Designing a nanobody against dihydromonapterin reductase

The target is dihydromonapterin reductase from Pseudomonas.

Target sequence: MALYGDFSCETGIMAFIDLLKTQTSSLRAVVHNASEWLAETPGEEADNFTRMFSVHMLAPYLINLHCEQLLTASEVADIVHISDDVTRKGSSKHIAYCATKAGLESLTLSFAARFAPLVKVNGIAPALLMFQPKDDAAYRANALAKSALGIEPGAEVIYQSLRYLLDSTYVTGTTLTVNGGRHVK

Starting nanobody, numbered sequentially rather than by an antibody scheme: QVQLQESGGGLVQAGGSLRLSCAASGGTSSINQMAWFRQAPGKAREFAAGIIISIGFTDYEDSVKGRFTISRDNAKNTMYLQMNSLKPEDTAVYYCAATSIPSVFDFGNGGLFQYWGKGTQVTVSS

The predicted pose of the binder on its target:
Amino acid sequence: MALYGDFSCETGIMAFIDLLKTQTSSLRAVVHNASEWLAETPGEEADNFTRMFSVHMLAPYLINLHCEQLLTASEVADIVHISDDVTRKGSSKHIAYCATKAGLESLTLSFAARFAPLVKVNGIAPALLMFQPKDDAAYRANALAKSALGIEPGAEVIYQSLRYLLDSTYVTGTTLTVNGGRHVK
Amino acid sequence: QVQLQESGGGLVQAGGSLRLSCAASGGTSSINQMAWFRQAPGKAREFAAGIIISIGFTDYEDSVKGRFTISRDNAKNTMYLQMNSLKPEDTAVYYCAATSIPSVFDFGNGGLFQYWGKGTQVTVSS
Repeated sequence: MALYGDFSCETGIMAFIDLLKTQTSSLRAVVHNASEWLAETPGEEADNFTRMFSVHMLAPYLINLHCEQLLTASEVADIVHISDDVTRKGSSKHIAYCATKAGLESLTLSFAARFAPLVKVNGIAPALLMFQPKDDAAYRANALAKSALGIEPGAEVIYQSLRYLLDSTYVTGTTLTVNGGRHVK
Repeated sequence: QVQLQESGGGLVQAGGSLRLSCAASGGTSSINQMAWFRQAPGKAREFAAGIIISIGFTDYEDSVKGRFTISRDNAKNTMYLQMNSLKPEDTAVYYCAATSIPSVFDFGNGGLFQYWGKGTQVTVSS
């Protein structure tokens, strides 16, 4: 039996939660990394916003609330929200996306307060991780110049951040900025 | 339907090394997590090592940490377990497991794993 979740609507989110509860009585962690990157496309603005609200905010919110008992049944439990460094400055091209990712970071604070002391709740806000094959040299050079470290870090930096958060006994309610120093350049 | 095939088991002397492989086939694009479990004679099956594919996060049981390394070749849909500094207590049947459950994990919870291989025997002699 495969668990499947359509996080773009409440019905899909609740179906996933219900099926998950039939599969287990405890959870070690929840990592919310489902993401969609939709622009202000003419004629689709409200639909794109609503969809990204559901995937980035409503799904983590409902999953966290309804999985609290599963998490507290474990000796050690964590929630981690994968947001985006872009929320630090915003974007003229992805306004709704940034709003929903900032909302996700707010959920980190509120759930950390609510689920303490039994569940730690944190976030990771990455910037550039990896280029796509179609990205040309000019695009790559411009993107690299935006950070102080100036490198393509790969997905490994998210793994390192997640390991740190899960292993920590005294970190909750924070979002780690993993952006190569973009905010100080 | 996802199928998992382990290989690489065998007999080795204490202090030696083995590399286990788990090849995944059928419907594999939905697999989000993979793990190695092991079952020693007369004992319950226990978690040894796991990986969350979408983010590459790995974790290990304390008794194998520093000696075992899990890795994955995404192009081949194959997971590996490099086992170094083997001890007699590492003797067990090693099972590959996988699941398509998004967002949640508890590697020690075998109930979250939907697909299982048939296992491969690892025997470490003193």

All structures and outcomes here come from computational prediction rather than measurement, so real binding may differ.

1. Q: What happens when the nanobody's CDR2 loop takes the change Ser54 to Ala? A: Predicted affinity holds about level, and the starting design remains the reference. Serine hydrogen-bonds to target Asn33, whereas alanine, lacking the hydroxyl, only grazes Asn33 and Ala155. That bond seems to contribute little.

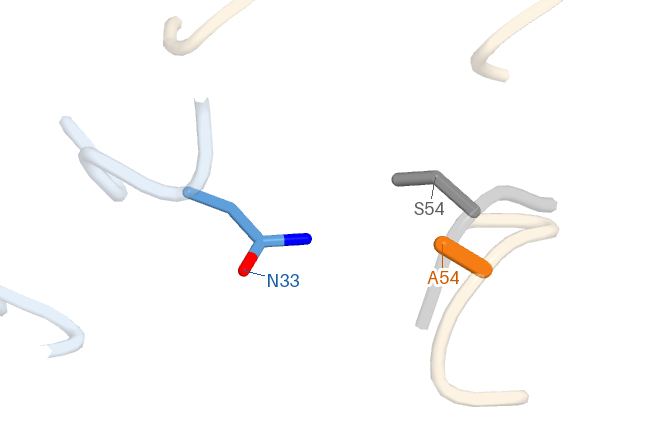
Ser54 to Ala is shown with the old side chain in gray, the new one in orange and target Asn33 in blue. Only one of the repeated predictions is pictured each time, with dashes for its possible hydrogen bonds; only those that persist from model to model count as bonds in the text.

2. Q: How does Phe57 to Gln, also in CDR2, fare? A: Predicted affinity falls sharply. The phenyl ring rests against Leu162, Arg163 and Leu166 on a target helix, while the variant cannot be placed reliably. A polar amide is probably a poor cover for this largely hydrophobic patch.

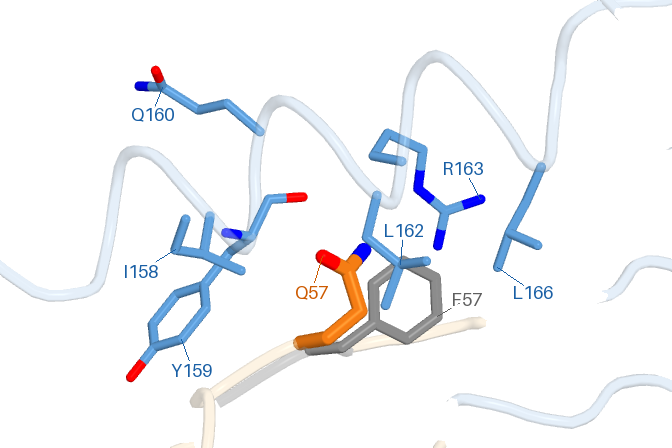
Phe57 to Gln is laid onto the reference pose, near target Tyr159, Leu162, Arg163 and Leu166.

3. Q: What does Ser103 to Leu do in CDR3? A: The predicted effect is positive, and this variant becomes the reference. Leucine keeps serine's backbone hydrogen bond with target Val31 and adds packing against Phe7 and His32. The extra nonpolar contact appears to outweigh the loss of the bond between binder Ser54 and target Asn33.

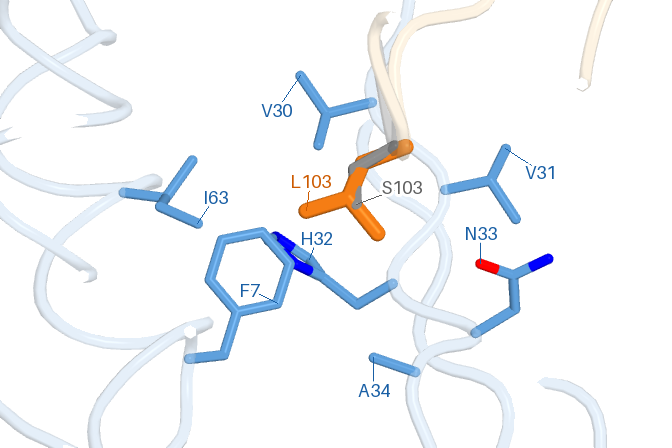
Ser103 to Leu appears with target Phe7, Val31 and His32.

4. Q: With Leu103 in place, what follows from Ile101 to Val in CDR3? A: The predicted effect is neutral, so Ile101 stays. Isoleucine lies against target Leu3, while valine, one carbon smaller, only brushes Leu3 and Leu20. A looser fit seems tolerable here when the side chain remains hydrophobic.

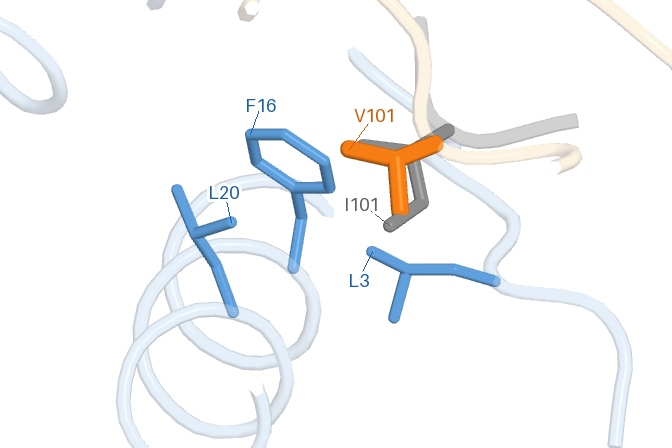
Ile101 to Val is drawn beside target Leu3, Phe16 and Leu20.

5. Q: What comes of Leu112 to Ile, later in CDR3? A: Predicted affinity falls, and leucine is retained. Both isomers touch target Thr24, so the contacts do not explain the difference. Branching closer to the backbone may suit the loop less well.

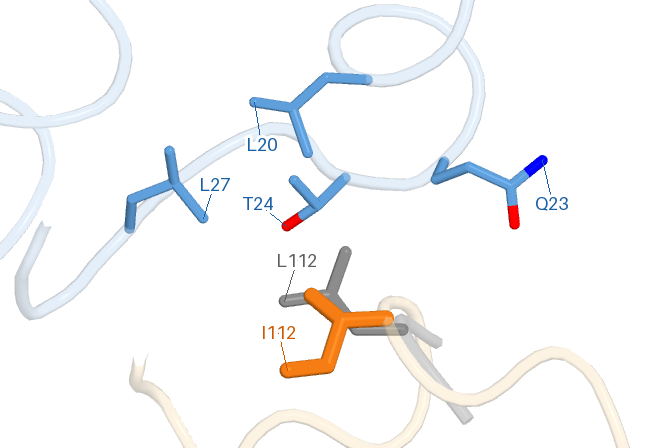
Leu112 to Ile is shown near target Leu20, Gln23, Thr24 and Leu27.

6. Q: How do Thr58 to Lys in CDR2 and Ile101 to Asp in CDR3 act together? A: Their predicted effect is strongly negative. In the reference, the Thr58 backbone hydrogen-bonds to target Arg163 and Ile101 meets target Leu3, but the variant has no dependable pose. Lysine near arginine could be unfavorable, as could a carboxylate beside leucine, and this pair cannot separate the two.

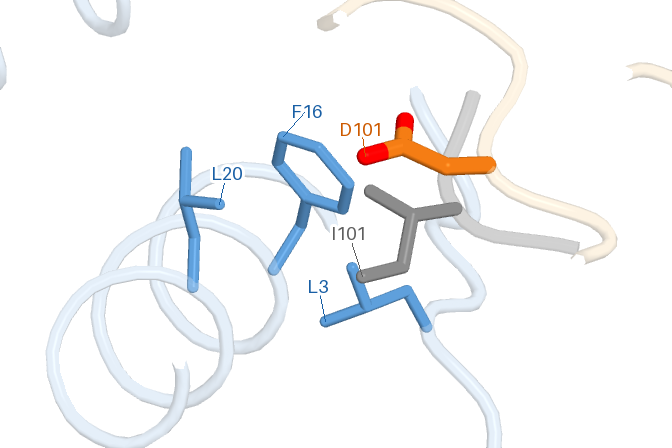
Ile101 to Asp, one of the paired changes, appears with target Leu3, Phe16 and Leu20.

7. Q: What about Pro102 to Leu with Phe105 to Trp, both in CDR3? A: Predicted affinity falls steeply. Pro102 normally sits against target Phe16, while Phe105 contacts Ala29 and Val31 and pairs its backbone with Ala29. No convincing complex emerges for the variant. Losing proline's rigidity or accommodating the larger indole might be responsible.

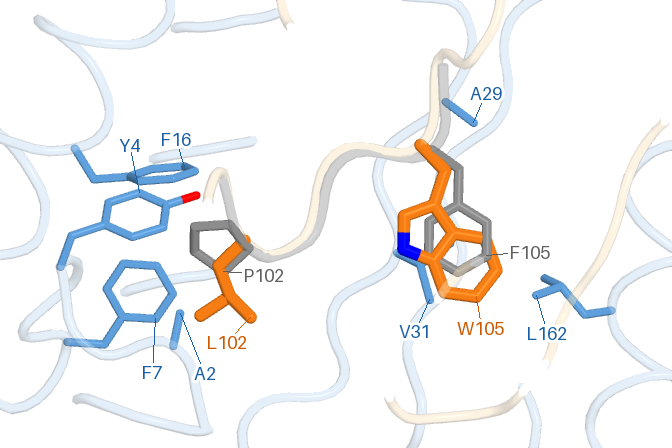
Pro102 to Leu and Phe105 to Trp are drawn with target Phe7, Phe16, Ala29 and Val31.

8. Q: How does the design respond to Leu112 to Thr? A: The predicted effect is large and negative. Threonine gives up the packing on target Thr24 and only skims Leu3, Leu20 and Leu27. Binder Asn109 gains contact with Thr24, but Pro102 leaves target Phe16, Val104 leaves Leu27, and Leu103 loses its backbone bond to Val31. Together with the isoleucine result, this suggests that leucine's particular shape helps seat CDR3.

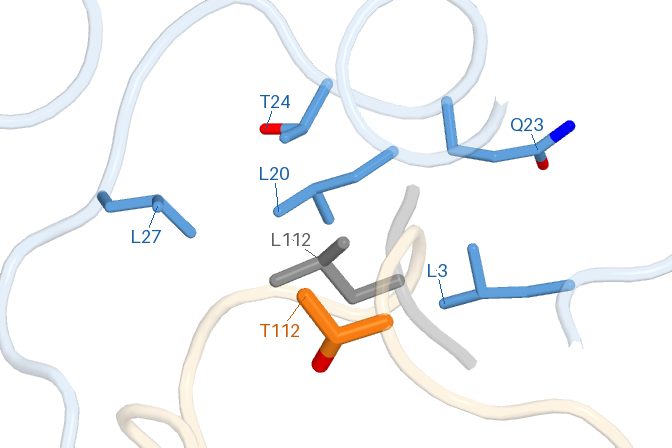
Leu112 to Thr is shown among target Leu3, Leu20, Thr24 and Leu27.

9. Q: Where does Val104 to Glu in CDR3 lead? A: Predicted affinity falls a long way. Valine packs against target Leu20 and Leu27, whereas glutamate lies on Val31, pairs with its backbone and hydrogen-bonds to Asn33. Binder Leu103 and Phe105 lose their backbone bonds and Phe57 loses target Leu166, although Leu103 gains packing and Ser54 regains its bond. The loop appears to slide along the target strand, perhaps at a cost for partly burying a charge.

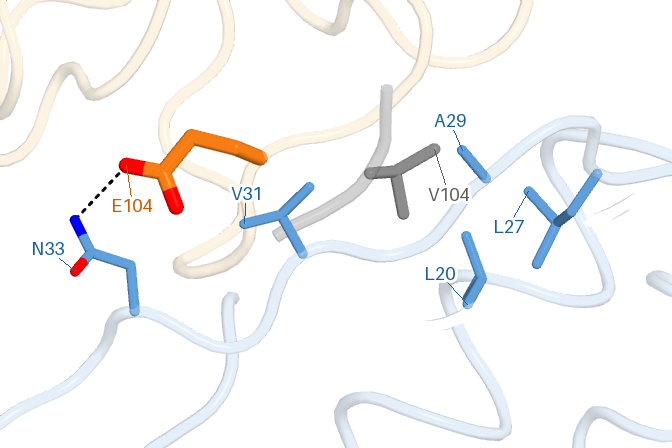
Val104 to Glu appears with target Leu20, Leu27, Val31 and Asn33.

10. Q: What is the result of Asn109 to Asp in CDR3? A: The predicted effect is strongly negative. Asparagine hydrogen-bonds to target Thr24 and the backbone of Ser26, while the variant's placement is uncertain. Aspartate adds charge and lacks the amide's hydrogen-bond donor, which may matter in this version of the loop.

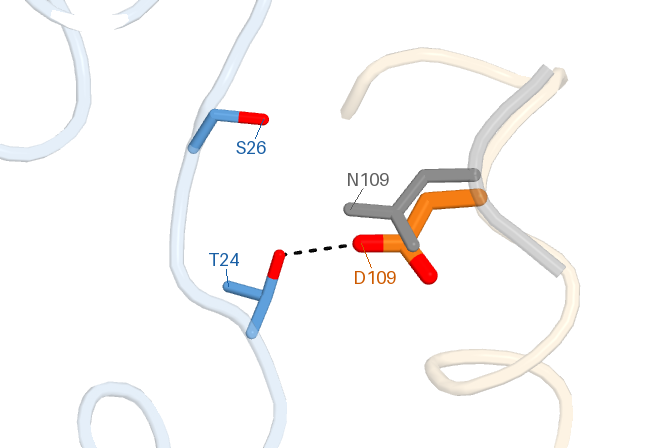
Asn109 to Asp is drawn next to target Thr24 and Ser26.

11. Q: How does Ile101 to Asn compare with the reference? A: Predicted affinity falls markedly. Asparagine still touches target Leu3, and binder Leu103 gains Phe16, but the salt bridge from binder Asp59 to target Arg163 disappears. Since valine is tolerated, polarity in this hydrophobic spot is the likelier problem than size.

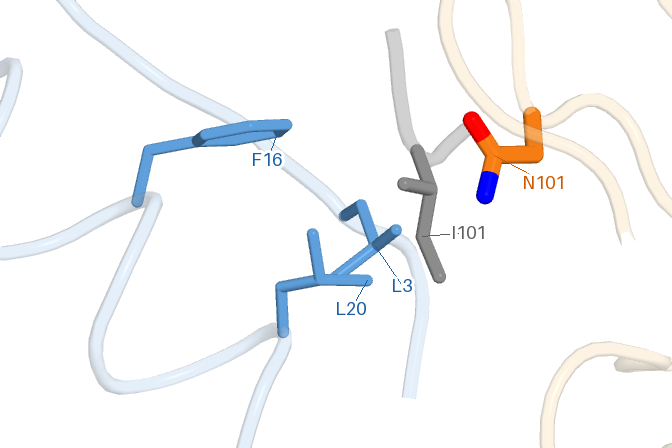
Ile101 to Asn is shown with target Leu3, Phe16 and Leu20.

12. Q: What happens when Phe57 to Ile accompanies Phe105 to Ser? A: There is a large fall in predicted affinity. In the reference, Phe57 covers target Tyr159, Leu162, Arg163 and Leu166, and Phe105 covers Ala29 and Val31. With both rings gone, no trustworthy pose is found. Reduced packing is a plausible cause, though neither change can be singled out.

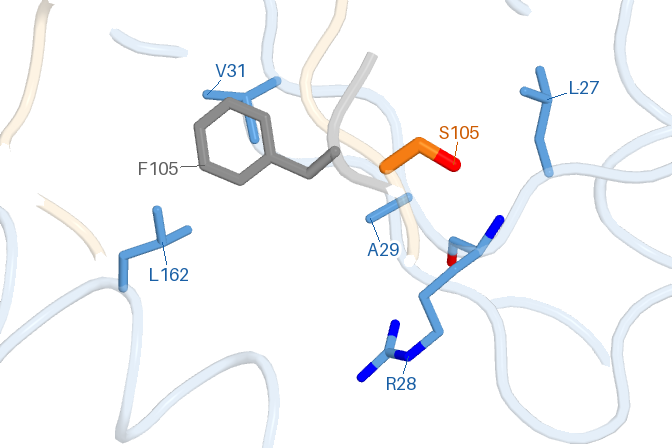
Phe105 to Ser is laid onto the reference pose, near target Arg28, Ala29 and Val31.

13. Q: What happens when Val104 to Ile accompanies Asp106 to Ile in CDR3? A: Predicted affinity rises, and both changes join Leu103 in the reference. Residue 104 moves from target Leu20 and Leu27 to Val31 and Asn33, taking over Leu103's backbone bond with Val31. Asp106 contacts target Leu27 and Arg28 and bonds to the Arg28 backbone; Ile106 instead packs against Arg28, Ala29 and Leu166 and pairs backbones with Ala29. Binder Pro102 trades Phe16 for Gly5, and Leu103 trades Phe7 for Phe16 and Val30. The loop seems to slide as it does with Glu104, now with hydrophobic side chains suited to the strand, but the credit belongs to the pair.

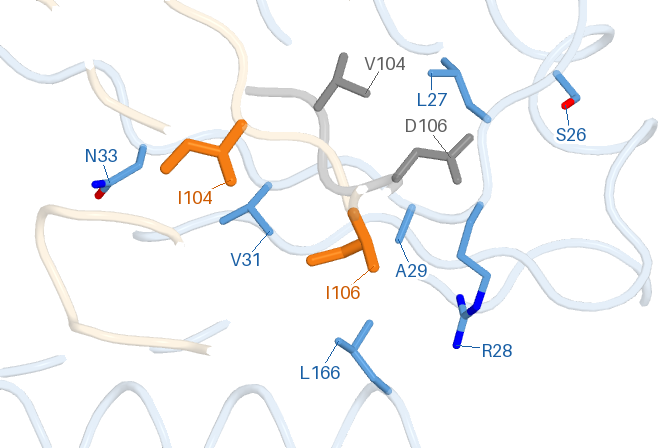
Val104 to Ile and Asp106 to Ile appear with target Arg28, Ala29, Val31, Asn33 and Leu166.

14. Q: How do Phe57 to Leu and Leu103 to Phe fare together? A: The predicted effect is heavily negative. The reference has Phe57 on the target helix and Leu103 among target Phe16, Val30, His32 and Ile63, whereas the variant finds no reliable arrangement. Leucine may cover too little of the helix, phenylalanine may crowd the pocket, or both.

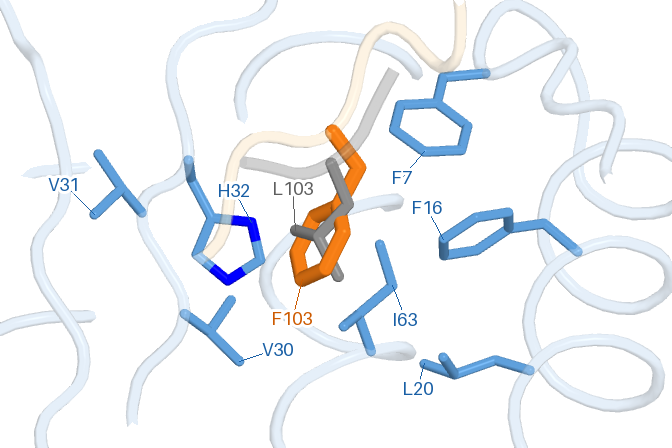
Leu103 to Phe is drawn among target Phe16, Val30, His32 and Ile63.

15. Q: What does Asn109 to Asp do in the current reference? A: Predicted affinity is essentially unchanged, and asparagine stays. Its hydrogen bonds to target Thr24 and Ser26 give way to a faint touch on Thr24. The contrast with variant 10 suggests that Ile104 and Ile106 make the loop less dependent on those bonds.

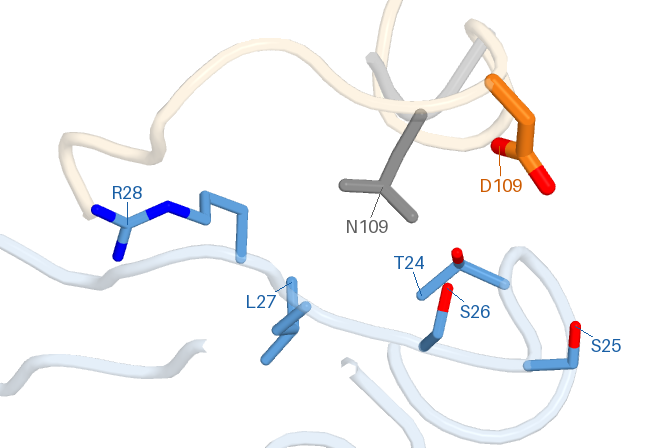
Asn109 to Asp is shown beside the target stretch from Thr24 to Arg28.

16. Q: What follows from Asp59 to Thr in CDR2? A: Predicted affinity falls sharply. Aspartate forms a salt bridge with target Arg163, and the variant cannot be positioned with confidence. Neutral threonine cannot supply that charge pairing, which probably helps anchor CDR2.

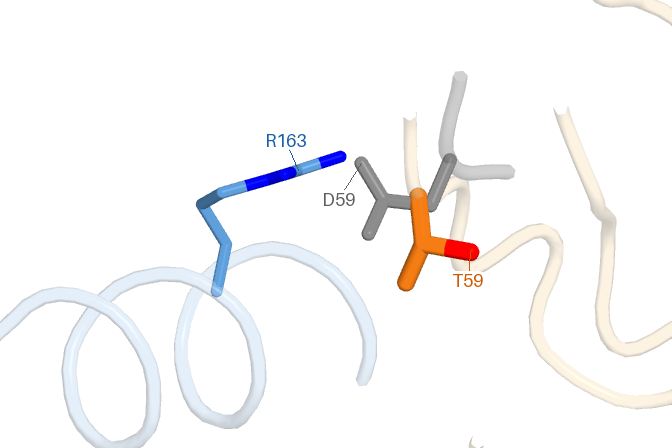
Asp59 to Thr appears with target Arg163.

17. Q: What comes of Ile55 to Phe in CDR2? A: The predicted effect is positive, and the change is kept. Isoleucine packs against target Ile158 alone, while phenylalanine also reaches Asn33 and Ile82. Binder Leu112 gains contact with target Leu3 too. The larger ring appears to fill space that isoleucine leaves open.

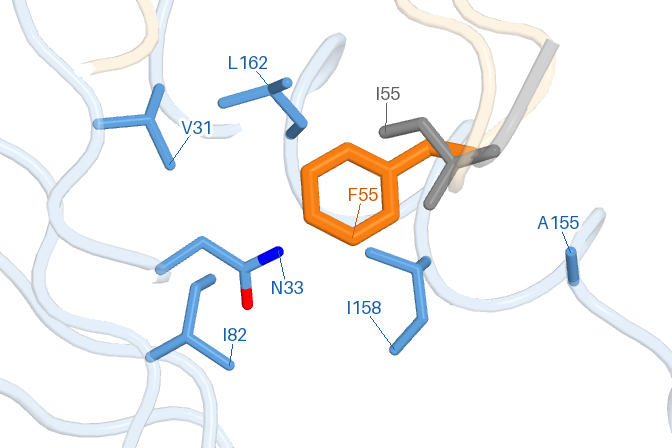
Ile55 to Phe is drawn with target Asn33, Ile82 and Ile158.

The best design overall is variant 17, which combines Ile55 to Phe, Ser103 to Leu, Val104 to Ile and Asp106 to Ile. Its predicted affinity is far above that of the start, and its interface is modelled with confidence.

Final sequence: QVQLQESGGGLVQAGGSLRLSCAASGGTSSINQMAWFRQAPGKAREFAAGIIISFGFTDYEDSVKGRFTISRDNAKNTMYLQMNSLKPEDTAVYYCAATSIPLIFIFGNGGLFQYWGKGTQVTVSS

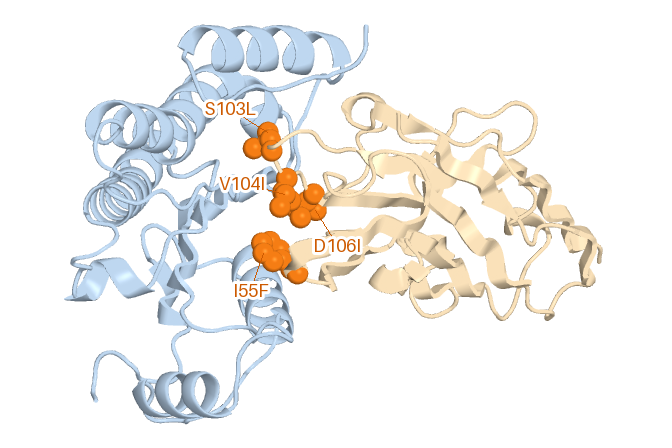
The final complex shows the target in pale blue and the binder in pale orange, with side chains that differ from the start as orange spheres.

For this target, the predictions favor hydrophobic packing supported by backbone pairing and a salt bridge. In CDR2, they favor aromatic rings at 55 and 57, reaching target Ile82 and the helix from Ile158 to Leu166. Alongside these, acidic Asp59 and the Thr58 backbone hold target Arg163.

In CDR3, they favor an aliphatic residue at 101 near target Leu3, leucine at 103 against Phe16, Val30 and His32, and the isoleucine pair at 104 and 106, whose backbones bond to Val31 and Ala29. Leucine is preferred at 112, while 109 accepts asparagine or aspartate once that pair is present.

The predictions argue against polar replacements at binder positions 57, 101 and 112, glutamate at 104, and removing the charge at 59. Replacing Pro102 or Phe105, or enlarging Leu103, also calls for caution, although that evidence comes only from paired changes.